Biochemist: The target is the Drosophila protein GH13090, or possibly one domain of it, and the binder is a 67-residue minibinder.

Target sequence: MASNQDKTPGHRQGAEEMMSSLLIRENFEQEVLKAHNSYRTRHNAPPLQLNEQLSKLSTDWAKYLLAKNRMEHRQNSGYGENIYMASGGNLTGTDAVTSWYNEIHQYNWQRPSFQSNTGHFTQVVWRSSTQLGVGFARRGNTIYVVCNYDPPGNFMNQFPENVHPPK

Starting binder: MRVDDYKFVLEVSFRARGERYTLLFSTADDEITEEKRARAIEKAKRVLADRFDPDEITDFEVKVYEL

Structure prediction before any mutation:
Amino acid sequence: MASNQDKTPGHRQGAEEMMSSLLIRENFEQEVLKAHNSYRTRHNAPPLQLNEQLSKLSTDWAKYLLAKNRMEHRQNSGYGENIYMASGGNLTGTDAVTSWYNEIHQYNWQRPSFQSNTGHFTQVVWRSSTQLGVGFARRGNTIYVVCNYDPPGNFMNQFPENVHPPK
Amino acid sequence: MRVDDYKFVLEVSFRARGERYTLLFSTADDEITEEKRARAIEKAKRVLADRFDPDEITDFEVKVYEL
């Protein structure tokens, strides 16, 4: 039987840091999901569900973006994608969703279509998207947040049926 | 067909309560006008409305990066 004396302070500290990181990540995912679903309810869109594999893909991209210090979409993933970057103290996952959703103030409800300045909003409330991946990467005061959506939104001829006005 | 290719990033920075904050907003717009720069400032204010009174946010700067 393995001895209890195999637990050194450094080994136990590493395990505690891993567990804390997993809890932080899970809480961040739930915060982002909840914010999405609050906005989607306003627009009579079905709730999104977290997808673990999609969140892994989102996290890998957030880490890439942080390393490059750039904003660029993942190419050829087949998923919808929203990206957020911020720097400063006390930044949250809710801030990312708020930033994306607030493009609603520029959306033309009289001609529902793609607009170059509202694509983040339309993806947040896209009725046909059902799965959400959430990832982030943080260094110092800088955060990148990536969300991926399956099925993807923002298809040219599908805006009226997928982007409903708020209640 | 998806239509959301980013062409520019607007970097909005400002000071609040002794700290410097920066937000990046991407856009598929073909050009960035002074009106769009002003809208980016308003976007930043809306993101932070729950944390700061508008009077606490000063020293706005907007930088534009072409992708």
């Amino acid at each position: 039987m393995a001895s209890n004396q195999d637990k050194t302070p450094g080994h136990r500290q590493g395990a505690e840091e891993m567990m804390s990181s997993l809890l932080i990540r899970e809480n961040f995912e739930q915060e982002v999901l909840k914010a999405h679903n609050s906005y989607r309810t306003r627009h009579n869109a079905p709730p999104l569900q977290l997808n673990e594999q999609l969140s892994k893909l989102s996290t890998d991209w957030a880490k890439y973006l942080l390393a490059k210090n750039r904003m660029e979409h993942r190419q050829n993933s087949g998923y919808g994608e929203n990206i957020y970057m911020a720097s400063g103290g006390n930044l949250t996952g809710t801030d990312a969703v708020t930033s994306w959703y607030n493009e609603i103030h520029q959306y033309n409800w009289q001609r529902p279509s793609f607009q170059s300045n509202t694509g983040h909003f339309t993806q947040v409330v896209w009725r046909s998207s059902t799965q959400l991946g959430v990832g982030f990467a943080r260094r110092g005061n800088t955060i990148y947040v990536v969300c991926n959506y399956d099925p993807p939104g923002n298809f040219m001829n599908q805006f009226p049926e997928n982007v409903h006005p708020p209640k | 067909m998806r239509v959301d290719d980013y062409k520019f990033v607007l970097e909005v920075s400002f000071r609040a309560r002794g700290e410097r904050y920066t937000l990046l907003f991407s856009t598929a717009d073909d050009e960035i006008t002074e009106e769009k720069r002003a809208r980016a400032i308003e976007k930043a204010k809306r993101v932070l409305a729950d944390r700061f009174d508008p009077d606490e946010i000063t020293d706005f700067e907007v930088k534009v990066y072409e992708l």

Where do they meet?

Structural biologist: The binder's second strand pairs with the target strand carrying M85 and S87, near target H73 and H120. Its N-terminal loop lies by target F114 and N154, and its helix faces the target helix around S99. All structures and binding effects here are computed, not measured.

Biochemist: Step 1 is R2->E/R20->S/Y21->D/D29->Q. Binder R2 hydrogen-bonds to the target's Y79 backbone and touches F155, R20 grazes S87 and G88, Y21 covers G88 and G89, and D29 hydrogen-bonds to S116. Is predicted binding unchanged?

Structural biologist: No, it falls sharply, and no reliable pose emerges. Losing two positive charges and an aromatic ring may matter, but no single substitution can be blamed.

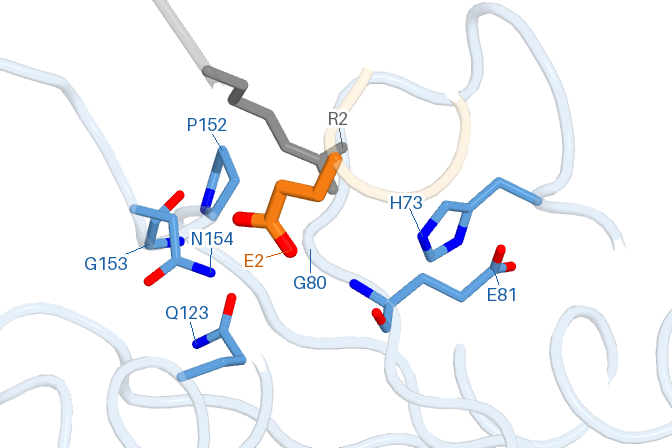
R2->E, overlaid on the earlier pose near target H73, E81 and N154, with the old side chain gray, the new one orange and target residues blue. Each close-up shows one of several predicted models, with close polar atoms joined by dashes; only those that persist from model to model count as bonds in the text.

Biochemist: In step 2, S26->E replaces a strand serine that hydrogen-bonds to target H120. Good or bad for binding?

Structural biologist: Very good, by prediction, and this becomes the parent sequence. E26 hydrogen-bonds to both H73 and H120 and lies against M71. Binder T27 and D29 gain hydrogen bonds to target N117, though Y6 loses its bond to H120. A carboxylate probably suits this spot because it can accept hydrogen bonds from both histidines.

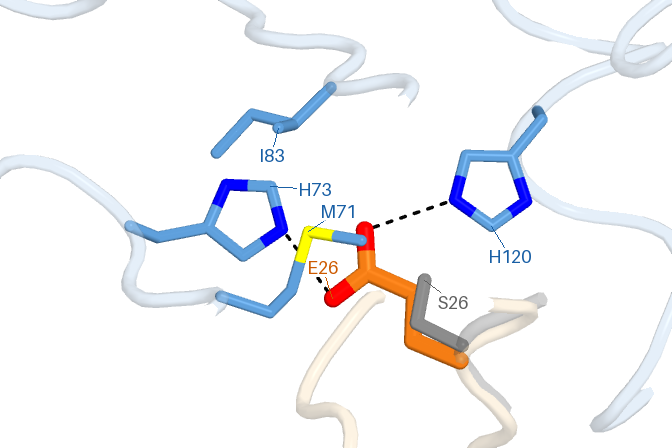
S26->E beside target M71, H73 and H120.

Biochemist: Binder Y6 still rests against those histidines. Does step 3, Y6->V, undermine what the parent sequence does well?

Structural biologist: Yes, predicted binding is much weaker. Valine keeps H73 but misses H120, and binder M1 and R2 lose hydrogen bonds as the N-terminal loop rearranges. The broad ring probably spans the histidines and steadies that loop.

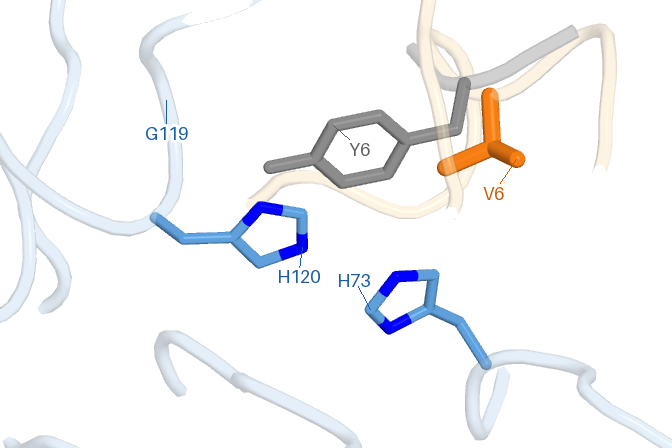
Y6->V near target H73 and H120.

Biochemist: Step 4 is R2->Q/Y6->H. Y6 has the same contacts, while R2 bonds to the target's Y79 backbone and touches P152 and F155. Does binding hold level?

Structural biologist: No, the model has it dropping steeply. H6 touches both histidines and hydrogen-bonds to H73, and Q2 bonds to the G153 backbone, but binder D4 lets go of target N154. Touching both histidines is apparently not enough, though either substitution could be responsible.

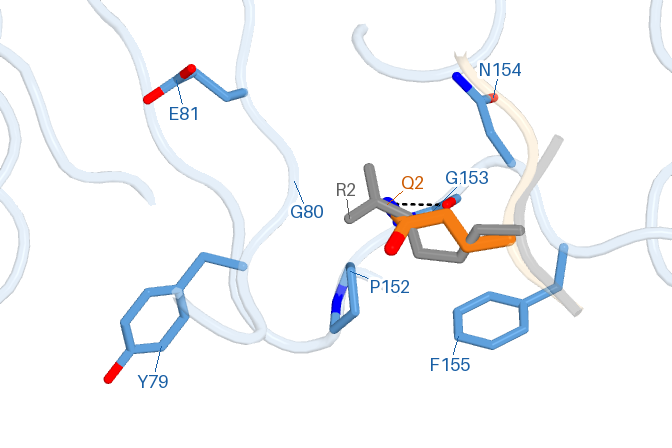
R2->Q near target Y79, G153 and F155.

Biochemist: Step 5 is L24->K/E26->Q/A28->F/R51->G. L24 contacts target M71 and M85, E26 bridges the histidines, A28 sits against F114 and S116, and R51 forms a salt bridge with D95. Good or bad?

Structural biologist: Bad, according to the prediction. K24 and F28 keep similar neighbours, but Q26 loses the H120 bond and G51 loses the salt bridge. Removing either charge could explain the decline.

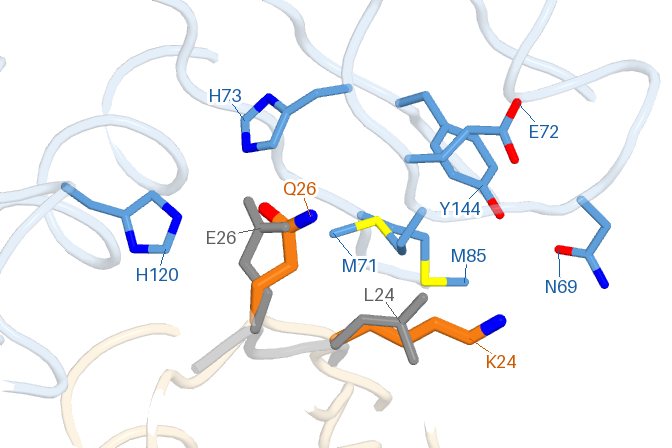
E26->Q and L24->K among target M71, H73, M85 and H120.

Biochemist: Step 6 is D4->G/Y6->F/L24->I/T27->I. D4 and T27 hydrogen-bond to target N154 and N117 respectively, Y6 covers the histidines, and L24 meets the methionines. Does this undercut the parent sequence?

Structural biologist: Yes, severely in the prediction, which settles on no dependable pose. Three side chains lose their polar groups together, so I cannot say what the tyrosine hydroxyl alone is worth.

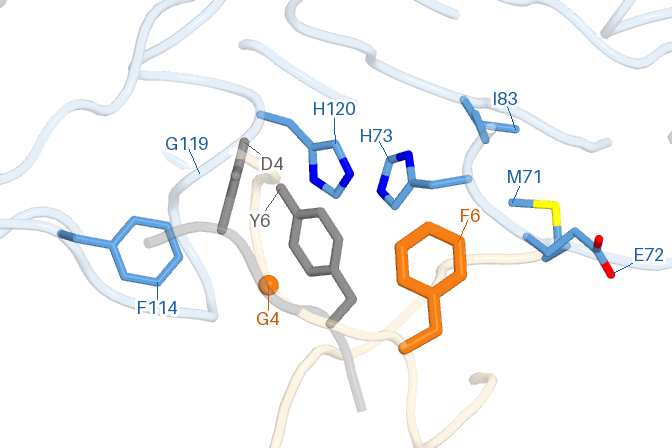
Y6->F and D4->G near target H73, F114 and H120.

Biochemist: Step 7, D4->V/L24->A, again changes the N154 partner and the leucine against M71 and M85. Is binding left as it was?

Structural biologist: No, it is predicted to rise, and both substitutions carry forward. V4 trades a hydrogen bond for packing against target F114 and N154. A24 keeps the backbone bond to M85, while binder T22 now reaches M85 and Y65 meets R70 and M71. Nonpolar contact with F114 may help, or the smaller alanine may let the surfaces settle together.

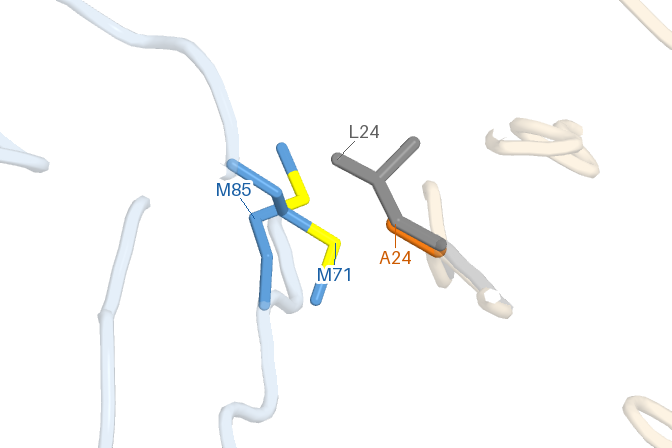
L24->A facing target M71 and M85.

Biochemist: Step 8 is V3->A/R20->P/E26->D/R46->F. V3 touches target F114, M156 and F159 and makes a backbone bond to N154. R20 skims S87 and G88, E26 holds the histidines, and helix residue R46 lies against N102 and H105. Good or bad?

Structural biologist: Good, in the model, giving a new parent sequence. D26 keeps both histidine bonds, F46 lies across target T98 and N102, and binder K43 gains a salt bridge to E103. P20 remains marginal, while A3 has no stable contact and M1 and R2 lose their hydrogen bonds. Better helix contacts may outweigh the looser N-terminus, but the credit cannot be divided.

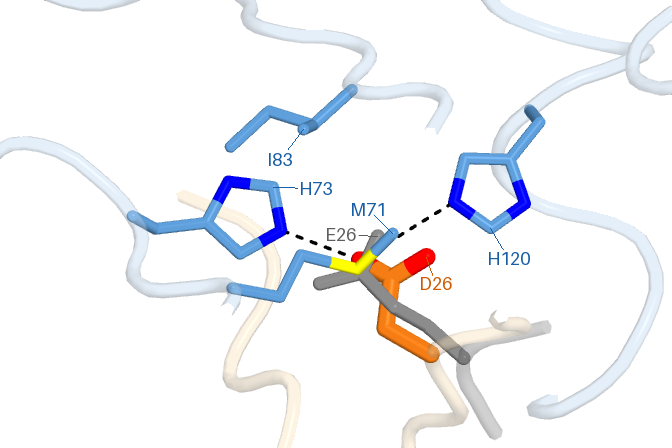
E26->D beside target M71, H73 and H120.

Biochemist: Step 9 is Y6->S/T22->H/F25->I/V47->Q. Y6 covers the histidines, T22 touches target M85 and pairs with the S87 backbone, F25 brushes S99, and V47 rests on it. Does this erode the parent's binding?

Structural biologist: Yes, it is expected to weaken. Q47 adds hydrogen bonds to D95 and S99, but S6 scarcely reaches H73, H22 leaves M85, and I25 has no lasting contact. Losing the tyrosine is a plausible cause, given step 3.

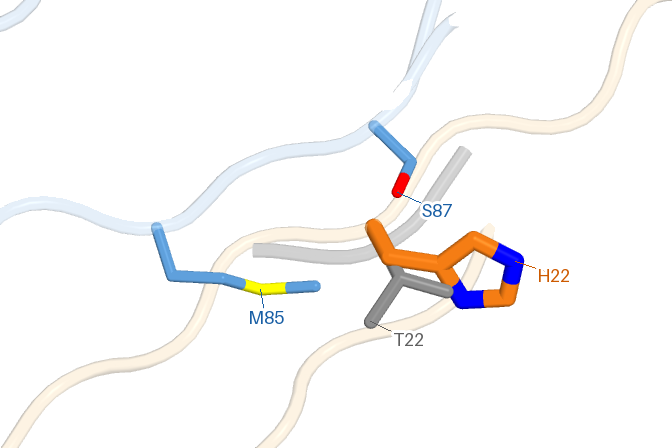
T22->H near target M85 and S87.

Biochemist: Step 10, M1->V, shortens a residue touching target G78, P152 and F155. Is binding unchanged?

Structural biologist: Yes, about the same by prediction, so the parent sequence stays. V1 only grazes F155, which suggests those terminal contacts contribute little.

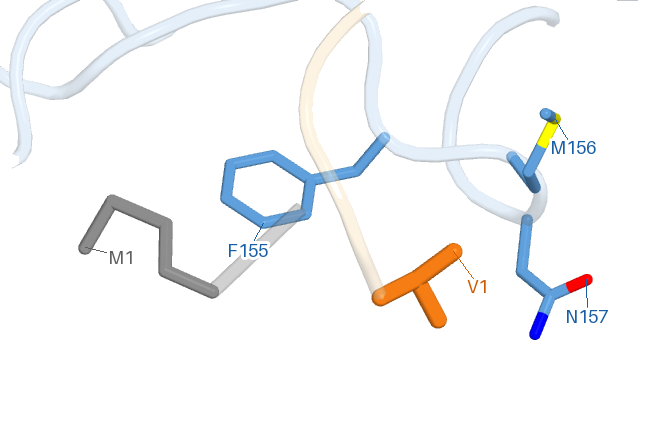
M1->V near target F155 and M156, with the old binder overlaid on the new pose.

Biochemist: Step 11 is R2->Q alone, with R2 now only brushing target F155. Good or bad?

Structural biologist: Neither, in the model, and it is not kept, although Q2 hydrogen-bonds to H73. That casts suspicion on Y6->H in step 4, but R2 had more contacts in that parent, so the comparison is imperfect.

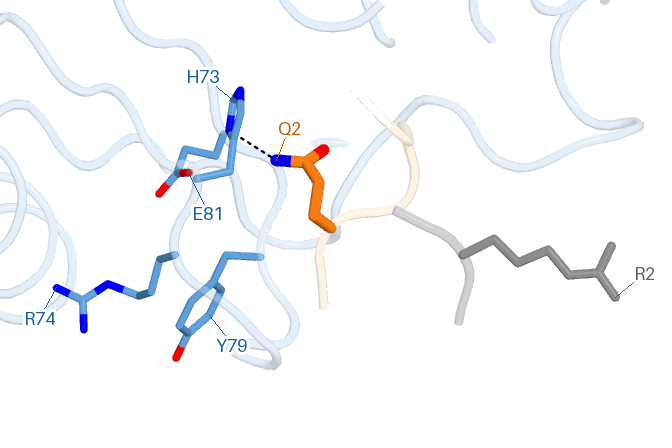
R2->Q near target H73, Y79 and E81, with the old binder overlaid on the new pose.

Biochemist: Step 12 is M1->V/D55->E. M1 touches target G78, P152 and F155, and loop residue D55 has no stable partner. Does this set the parent back?

Structural biologist: No, it keeps pace in the prediction without replacing it. V1 again just skims F155, and E55 finds no partner either, so its extra length probably makes little difference.

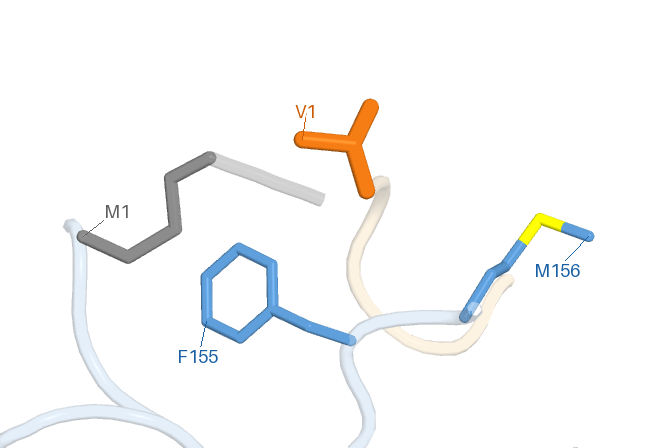
M1->V near target F155 and M156, with the old binder superposed on the new pose.

Biochemist: Step 13 is Y6->V/T22->Q/F46->T/L67->E. Y6 meets the histidines, T22 meets M85 and S87, F46 covers T98 and N102, and L67 grazes target M71 through H73. Does binding stay put?

Structural biologist: No, computed binding falls a long way. V6 loses H120, Q22 loses M85, T46 loses T98, and E67 remains peripheral. Y6->V was costly alone, so it may account for much of this.

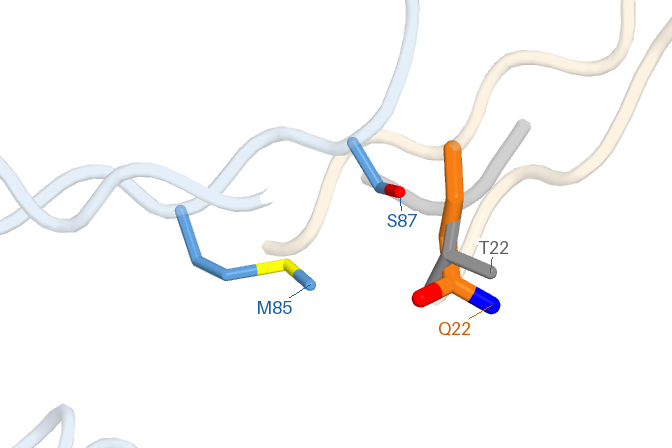
T22->Q beside target M85 and S87.

Biochemist: Step 14, A24->G, removes a methyl that touches target M71 and M85. Good or bad?

Structural biologist: Neither, as predicted, and alanine stays. Glycine loses the packing but retains the backbone bond to M85, so strand pairing probably matters more here than the side chain.

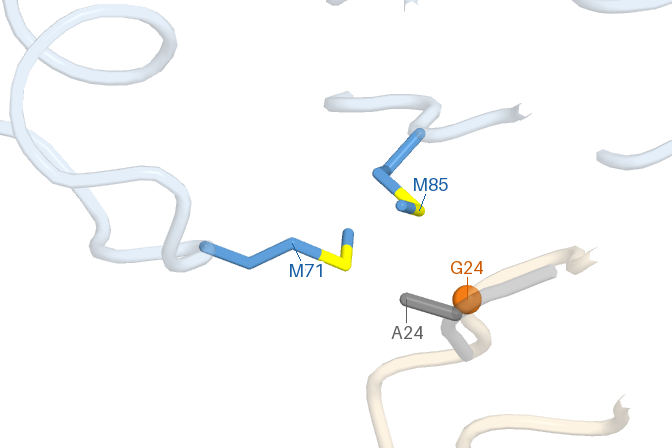
A24->G opposite target M71 and M85.

Biochemist: Step 15 is P20->Y/T22->S/A28->K/E66->Y. P20 brushes target S87 and G88, T22 meets M85 and S87, A28 lies against F114 and bonds to the S116 backbone, and E66 bonds through its backbone to R70. Does this undermine the parent?

Structural biologist: Yes, heavily, in the prediction, and no trustworthy pose remains. A long, charged lysine might fit poorly beside F114, but there are no contacts to test that idea against.

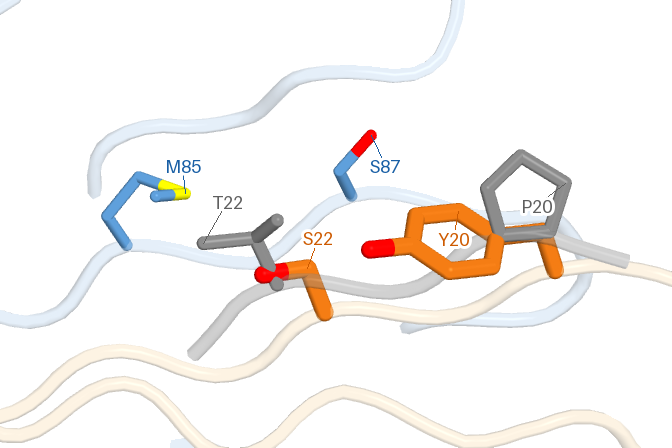
T22->S and P20->Y near target M85 and S87.

Biochemist: In step 16, D29->R reverses the charge of a loop residue that hydrogen-bonds to target S116. Is binding unaffected?

Structural biologist: No, it is predicted to go down. R29 only skims S116 and N117, and binder A3 regaining F114 and N154 does not compensate. A short acceptor probably suits the serine better than a long donor does.

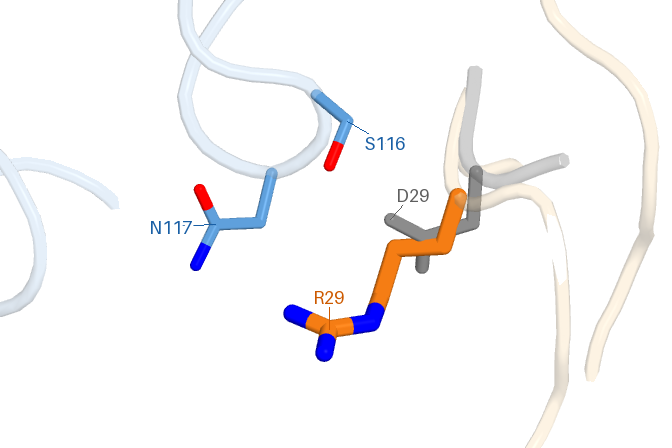
D29->R beside target S116 and N117.

Biochemist: Step 17 is Y21->L/F46->Y. Y21 covers target G88 and G89, and F46 covers T98 and N102. Good or bad?

Structural biologist: Neither, by prediction, so the parent stands. L21 still covers the glycines, Y46 makes only slight contact with N102, and binder R51 gains a bond to the G89 backbone. Leucine seems an adequate cover, though opposing effects could be cancelling.

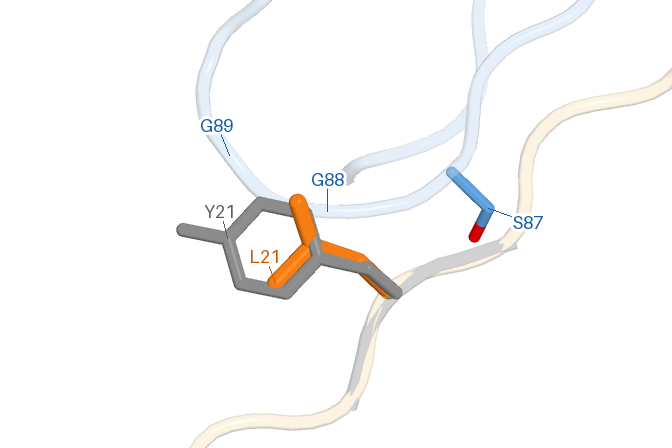
Y21->L near target S87, G88 and G89.

Biochemist: Which design comes out best overall?

Structural biologist: The one from step 8, carrying V3->A/D4->V/R20->P/L24->A/S26->D/R46->F. It is predicted to bind far better than the start, with a confidently modelled interface.

Final binder: MRAVDYKFVLEVSFRARGEPYTLAFDTADDEITEEKRARAIEKAKFVLADRFDPDEITDFEVKVYEL

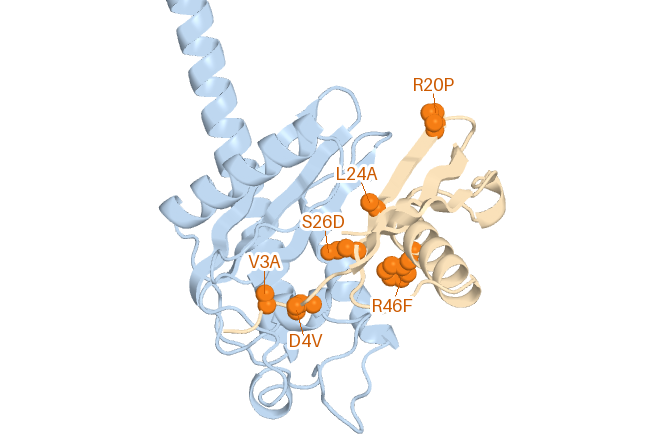
The whole final complex, with the target pale blue, the binder pale orange and side chains that differ from the start as orange spheres.

Biochemist: So what does this target want from a binder?

Structural biologist: The predictions favor an acidic residue at binder position 26, bonding to target H73 and H120, with tyrosine at 6 against the same pair. They favor backbone pairing from positions 22 and 24 to target S87 and M85, where a small residue at 24 suffices, and aspartate at 29 for S116.

With less certainty, since these were never varied alone, they favor valine at 4 and alanine at 28 beside F114, threonine at 22 against M85, and a hydrophobic residue at 21 over the glycines. The same caution applies on the helix, to phenylalanine at 46 and the salt bridges from K43 to target E103 and R51 to target D95.

Positions 1, 2 and 55 tolerate the substitutions tried in the final parent. The predictions argue most directly against shrinking Y6 to valine or putting arginine at 29, and every variant that replaces Y6 is predicted to bind less well.